How a nanobody might hold an RloB family protein: a walk through one design run

The target here was an RloB family protein from the bacterium Thermophilibacter mediterraneus, possibly just one domain of it. The binder was a nanobody, a single antibody domain that reaches its target mainly through three loops, CDR1, CDR2 and CDR3. Everything that follows, structures and outcomes alike, was computed rather than measured, and any of it could be wrong.

The target's sequence was: MARSSLRRRAARRSPGRVVAFVSEGTVTEPEYVERVRLMRGVPSGALRYVRAGKSNPLGLVRAAVRERCENARAARSGSQPLVDEWWVLFDTEGAVHPQAGIGEAIALARKEGIRVAMSDPCFEYWLLLHYRYTTREYGSAEEVIRDLREFMPSYSRDNKRPVGPGLADRLDAALRNAGRVRDRNRRDGTTSPMTDVDLFVRSALGLPPGD
The starting nanobody, our first working design, was: EVQLLESGGGLVQAGDSLRLSCAASGRTFFIDAMGWFRQAPGKEREFVAAIYWYDSSTYYADSVKGRFTISRDNAKNTVYLQMNSLKPEDTAIYYCAARPYGYDDDLSSERGYIYWGQGTQVTVSS

Residues are numbered straight along each chain, not by an antibody scheme. In the starting model, CDR1 did much of the holding. The binder's F29 lay against T92, A95, V96 and I102 of the target, and its neighbor F30 sat among T92, M118, D120, T191 and M194. Two charged residues flanked them: R27 formed a salt bridge with the target's D120, and D32 formed one with R110. From CDR2, Y52 rested on R110 and Y54 on G103 and E104. From CDR3, Y101 reached a greasy patch made by I106 and M118, with hydrogen bonds to D196 and to the backbone of V116. Nearby, Y103 lay on R186, while I114 and Y115 met G189. So the site was mixed: oily in the middle, with charges around it. Each trial below was built on the working design of its moment.

Trial 1 was Y52Q->no, let us write it properly: Y52->Q/Y101->V, one replacement in CDR2 and one in CDR3. It was predicted to be a large loss for binding. Y52 had rested on the target's R110, and Y101 had covered I106 and M118 while hydrogen bonding to D196 and to the backbone of V116. The model could not place the mutant with any confidence, so there were no new contacts to read. A likely reason is that valine is too small to fill tyrosine's place and has no polar group for D196. The working design stayed as it was.

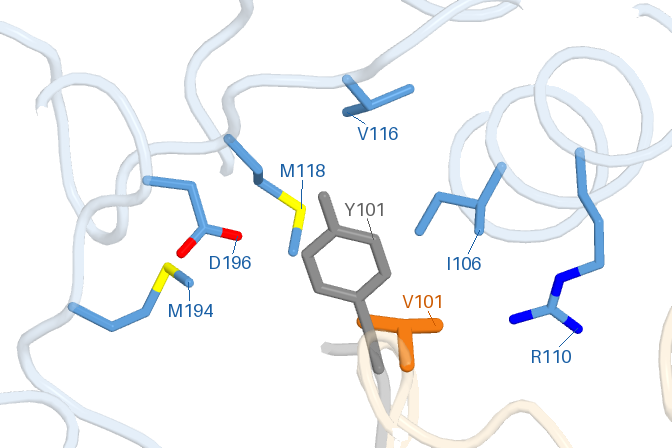
Close-up of Y101->V, with the old side chain in gray, the new one in orange and target residues including I106, V116, M118 and D196 in blue. These views use one predicted model apiece and draw its polar contacts as dashes; the discussion ignores those that don't recur across predictions.

Trial 2 was F29->L/I114->S, in CDR1 and CDR3. The mutant was expected to bind the target far less avidly than the working design. F29 had been pressed against T92, A95, V96 and I102, and I114 had sat on G189. Again no trustworthy pose came back. Leucine at 29 was still oily, whereas serine at 114 swapped an oily side chain for a small polar one, which may have hurt more. The pair was not separated, so that remains a guess. Neither replacement was kept.

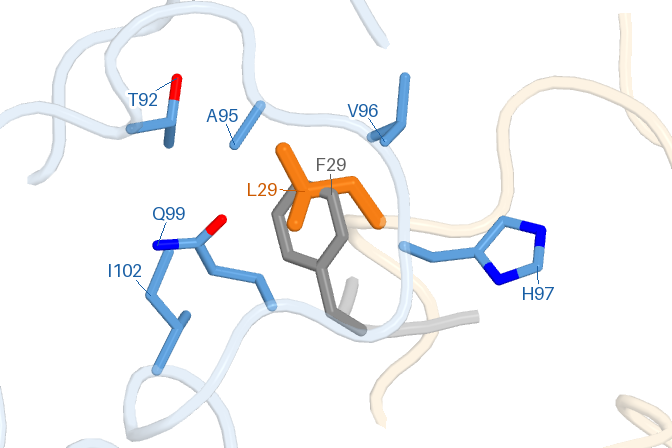
Close-up of F29->L beside the target's T92, A95, V96 and I102.

Trial 3 was a variant with four replacements on the binder, G26->M/F30->H/I114->T/Y115->S, and its predicted affinity was sharply decreased relative to the working design. G26, in CDR1, had only grazed V96. F30 had sat among T92, M118, D120, T191 and M194, I114 on G189, and Y115 had hydrogen bonded to the backbone of G189. The new arrangement could not be modelled reliably. The replacements at 30, 114 and 115 were all smaller or more polar than the originals, so lost oily contact is a fair inference, though no single one can be blamed. The working design was unchanged.

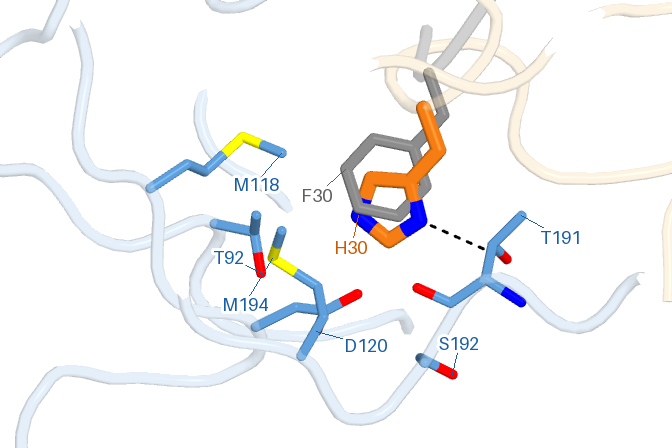
Close-up of F30->H near the target's T92, M118, D120, T191 and M194.

Trial 4 was a single replacement in CDR3, Y103->M. The binder with it was expected to bind the target less avidly than the working design, a plain loss rather than a collapse. Y103 had lain on the target's R186, and M103 still did. What disappeared was a hydrogen bond from the backbone of the neighboring G102 to R186. Perhaps an aromatic ring suits the positive charge of an arginine better than methionine's flexible chain does. The tyrosine stayed.

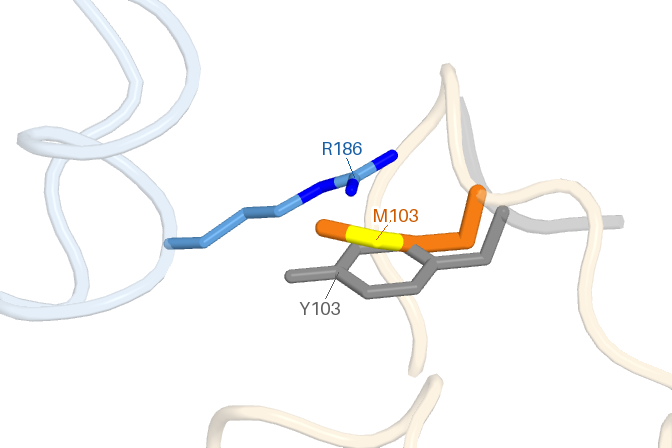
Close-up of Y103->M beside the target's R186.

Trial 5 was Y101->V by itself. This variant was modelled to bind the target much worse. The tyrosine's contacts were those described before: I106 and M118 beneath it, D196 and the backbone of V116 as hydrogen-bonding partners. No dependable pose was found for the valine version. The trial isolated one half of trial 1 and showed that this replacement alone was enough for a large predicted loss, in keeping with valine's small size and lack of polar groups. What Y52->Q had contributed stayed unknown. Y101 remained in the working design.

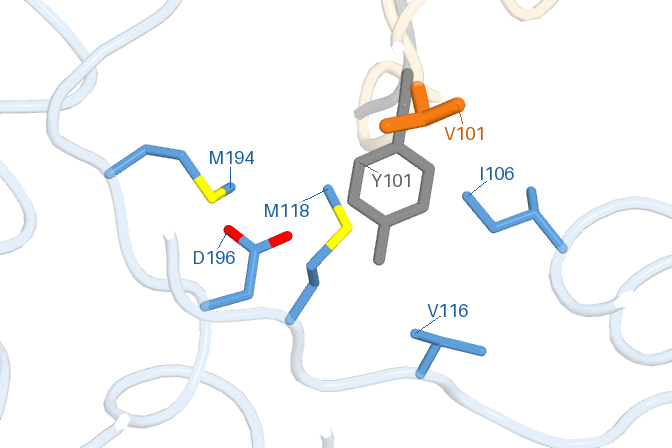
Close-up of Y101->V with the target's I106, V116, M118 and D196.

Trial 6 was F29->I/Y52->K, in CDR1 and CDR2. Relative to the working design, it was computed to make the interaction with the target much weaker. F29 had been packed against T92, A95, V96 and I102, and Y52 against R110. With no reliable pose, the fate of those contacts could not be seen. Isoleucine kept position 29 oily, but lysine brought a positive charge toward an arginine that is also positive, and repulsion there is a plausible cause. Neither replacement was carried forward.

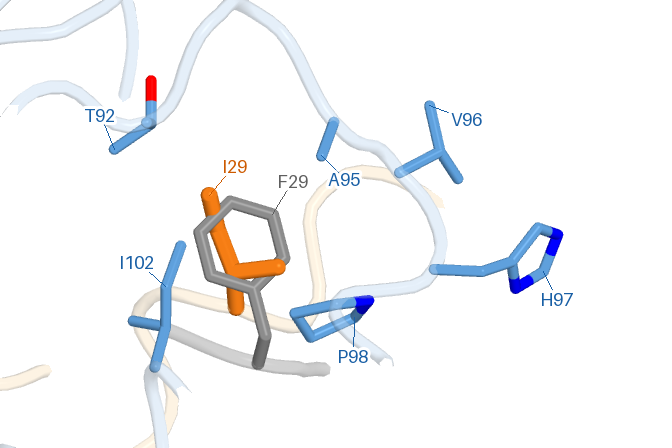
Close-up of F29->I near the target's T92, A95, V96 and I102.

Trial 7 was D32->G/D104->E, in CDR1 and CDR3. It was predicted to be a loss for binding, of plain size. D32 had held the target's R110 in a salt bridge, and glycine, having no side chain, made no steady contact. The binder's residue 104 had touched nothing as aspartate, and as glutamate it only brushed R186. Elsewhere, F30 let go of T92, Y54 let go of the target's E104, and Y101 lost its hydrogen bond to D196. The unreplaced salt bridge is the simplest explanation, though the two replacements were not separated. Both were dropped.

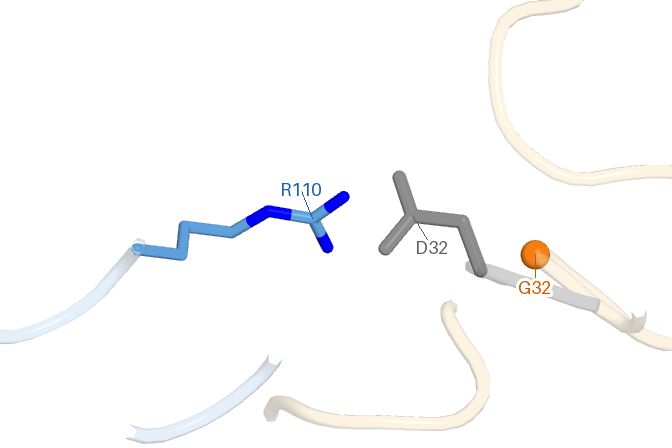
Close-up of D32->G beside the target's R110.

Trial 8 was F30->Y/Y52->L/Y101->H/R111->Y. The mutant was expected to bind the target far less avidly than the working design. Three of these positions had been in contact: F30 with its cluster around M118 and M194, Y52 with R110, and Y101 with I106, M118, D196 and the backbone of V116. The binder's R111, in CDR3, had touched nothing steadily. The model gave no pose to trust. Histidine is smaller and more polar than tyrosine, so it may have covered the oily patch poorly, but four simultaneous replacements leave the blame shared. The working design stood.

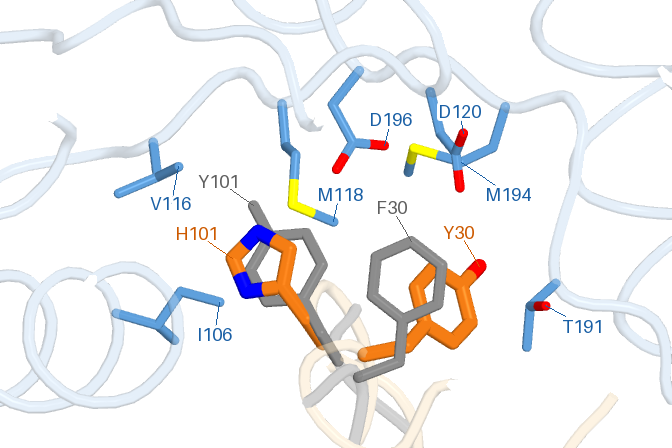
Close-up of F30->Y and Y101->H with target residues including I106, M118, T191, M194 and D196.

Trial 9 was another four-part variant of the binder, F30->T/Y52->S/Y101->R/Y103->F, with predicted affinity strongly decreased relative to the working design. F30 had filled the pocket near M118 and M194, Y52 had rested on R110, Y103 on R186, and Y101 on I106 and M118. None of the new side chains could be placed with confidence. Position 103 kept its ring, but 30 and 52 became small and polar, and 101 became charged where it had faced oily residues. That loss of aromatic surface probably mattered, without telling us which replacement mattered most. Nothing was kept.

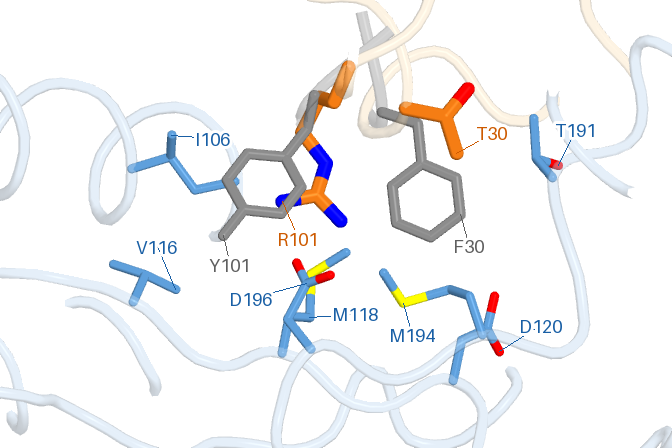
Close-up of F30->T and Y101->R with target residues including I106, M118, T191, M194 and D196.

Trial 10 was F29->I/R99->I/Y101->W/D105->G, one replacement in CDR1 and three in CDR3. The binder with these was expected to bind the target more avidly than the working design, a plain gain. I29 still lay on T92, A95 and V96, now also met H97 and P98, and made a backbone-to-backbone hydrogen bond with V96. W101 covered I106, V116 and M118 and kept a hydrogen bond to D196. Positions 99 and 105 touched nothing before or after. Nearby, T28 gained hydrogen bonds to V96 and H97, and R27 settled on T191, while Y54, G102 and I114 each lost a contact. Tryptophan's larger ring system may have suited the oily patch, but credit cannot be divided among the four. All four were carried forward.

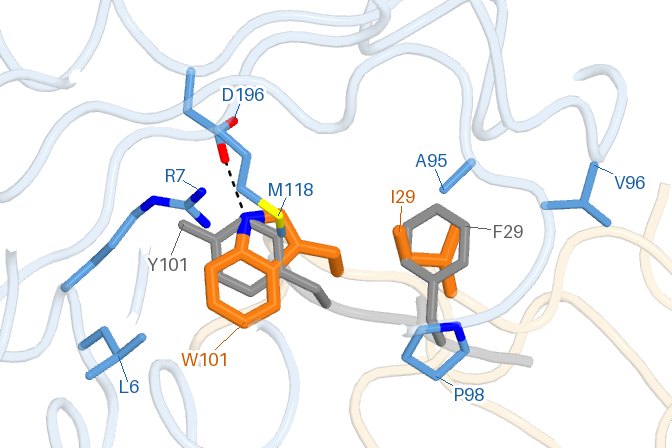
Close-up of F29->I and Y101->W with target residues including A95, V96, P98, M118 and D196.

Trial 11 was M34->I/S56->D, in CDR1 and CDR2. This variant was modelled to bind the target better, again by a plain margin. Neither residue had a steady contact with the target, before or after. Around them, R27 gained a hydrogen bond to the backbone of G94 but lost one to T191, and I29 reached I102. Y52 moved off R110, and D55 moved off A107. With gains and losses this mixed, the contacts do not explain the result. Both replacements joined the working design.

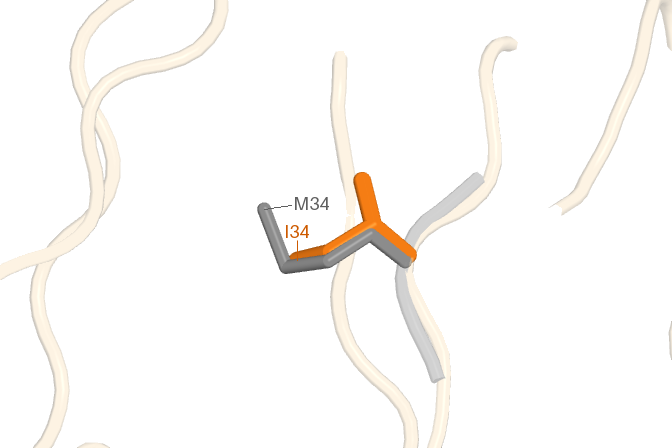
Close-up of M34->I, where no target residue is close enough to be drawn.

Trial 12 was D32->G alone, in CDR1. Relative to the working design, it was predicted to make the interaction with the target stronger, by a plain margin. The aspartate's salt bridge with R110 went, as glycine has nothing to offer there. This time, however, D55 in CDR2 formed a salt bridge with the same arginine. In trial 7, where D32->G came with D104->E in an earlier background, no such substitute appeared. The inference is that R110 wants a negative partner, but not necessarily from position 32. G32 was kept.

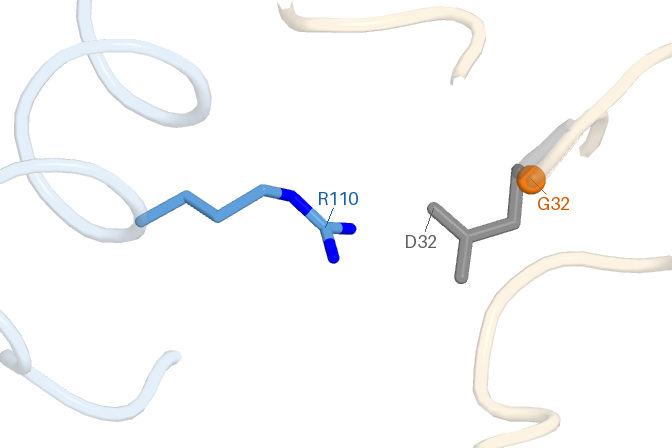
Close-up of D32->G beside the target's R110.

Trial 13 was S109->D, in CDR3. It was predicted to be binding-neutral. Neither the serine nor the aspartate made steady contact with the target, so a new charge there probably had nothing close enough to act on. The working design kept its serine.

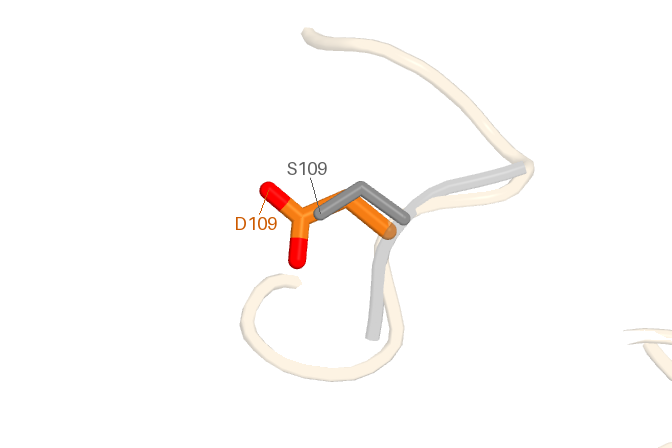
Close-up of S109->D, where no target residue is close enough to be drawn.

Trial 14 was D104->E, in CDR3. The mutant was expected to bind the target about as the working design did. On paper it gained: the binder's E104 formed a salt bridge with R110, and Y103 picked up contacts with R182 and R186. Since D55 had already supplied R110 with a negative partner, a second one may have added little. The replacement was not adopted.

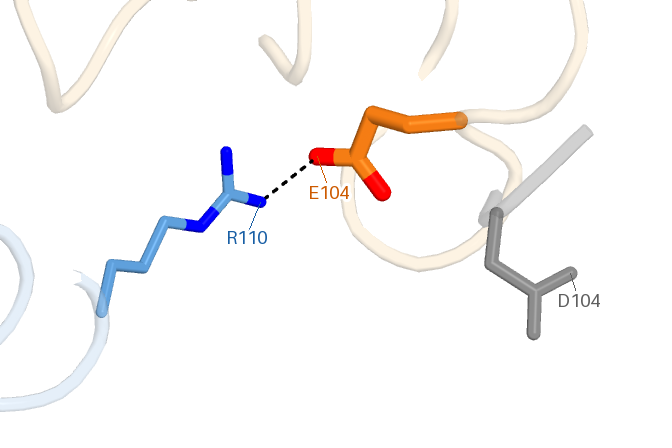
Close-up of D104->E beside the target's R110.

Trial 15 was the variant D106->P/S109->D on the binder, both in CDR3, with predicted affinity matched to the working design. Neither position touched the target steadily before or after. Proline is stiffer than aspartate, but any effect on the loop's shape did not show in the prediction. The working design was left alone.

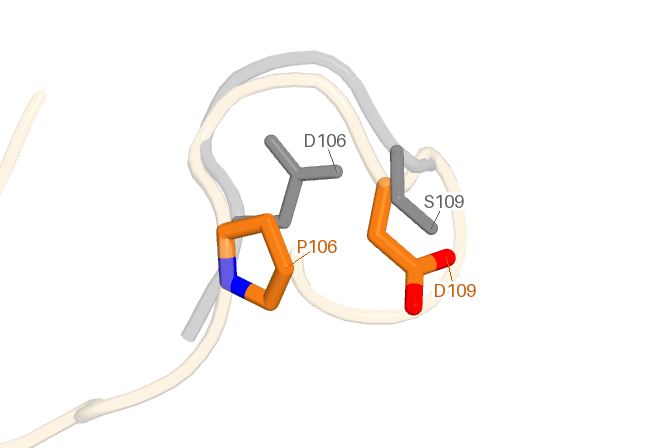
Close-up of D106->P and S109->D, where no target residue is close enough to be drawn.

Trial 16 was R27->P/F30->I/Y103->W/I114->K. The binder with these was expected to bind the target far less avidly than the working design. R27 had been busy, with a salt bridge to D120, hydrogen bonds to the backbone of G94 and A95, and contact with T191. F30 had kept its cluster around M118 and M194, I114 had lain on R186, and Y103 had merely grazed R186. No credible pose emerged. Proline cannot replace arginine's charge, and that is one likely cause among four replacements. None was kept.

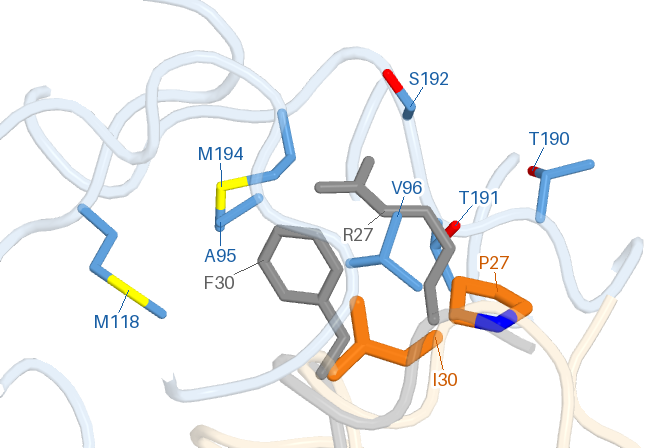
Close-up of R27->P and F30->I, with the variant laid onto the earlier design's pose, near target residues including A95, V96, M118, T191 and M194.

The best design was therefore the one reached in trial 12, carrying F29->I, M34->I, D32->G, S56->D, R99->I, Y101->W and D105->G. It was predicted to bind far better than the starting nanobody, and its interface was modelled with confidence: EVQLLESGGGLVQAGDSLRLSCAASGRTIFIGAIGWFRQAPGKEREFVAAIYWYDDSTYYADSVKGRFTISRDNAKNTVYLQMNSLKPEDTAIYYCAAIPWGYDGDLSSERGYIYWGQGTQVTVSS

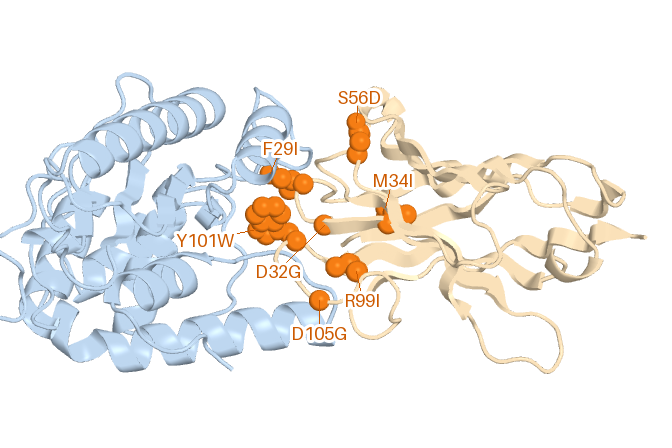
The whole final complex, with the target in pale blue, the binder in pale orange and the side chains that differ from the start as orange spheres.

What, then, did this target seem to want? At position 101, the predictions favored a large aromatic side chain that can also hydrogen bond to D196. Tyrosine served and tryptophan came in with a gain, while valine failed even alone. Histidine and arginine appeared only in failing combinations.

In CDR1, they favored an oily residue at 29 against T92, A95 and V96, and isoleucine could do that job. They also favored keeping phenylalanine at 30: histidine, tyrosine, threonine and isoleucine all went down there, though always in company. R27, with D120 and nearby backbone to hold, looked worth keeping, on the evidence of one mixed trial.

The target's R110 favored a negative partner, and D55 could stand in for D32. A lysine at 52, facing that arginine, looked unwise. At the edge, an oily residue at 114 and tyrosines at 103 and 115 were the safer choices, with only Y103->M tested alone. Positions 104, 106 and 109 seemed tolerant but unrewarding. The broad advice the predictions favor is to fill the oily center with large side chains, match the charges around it, and avoid small or polar replacements in the middle.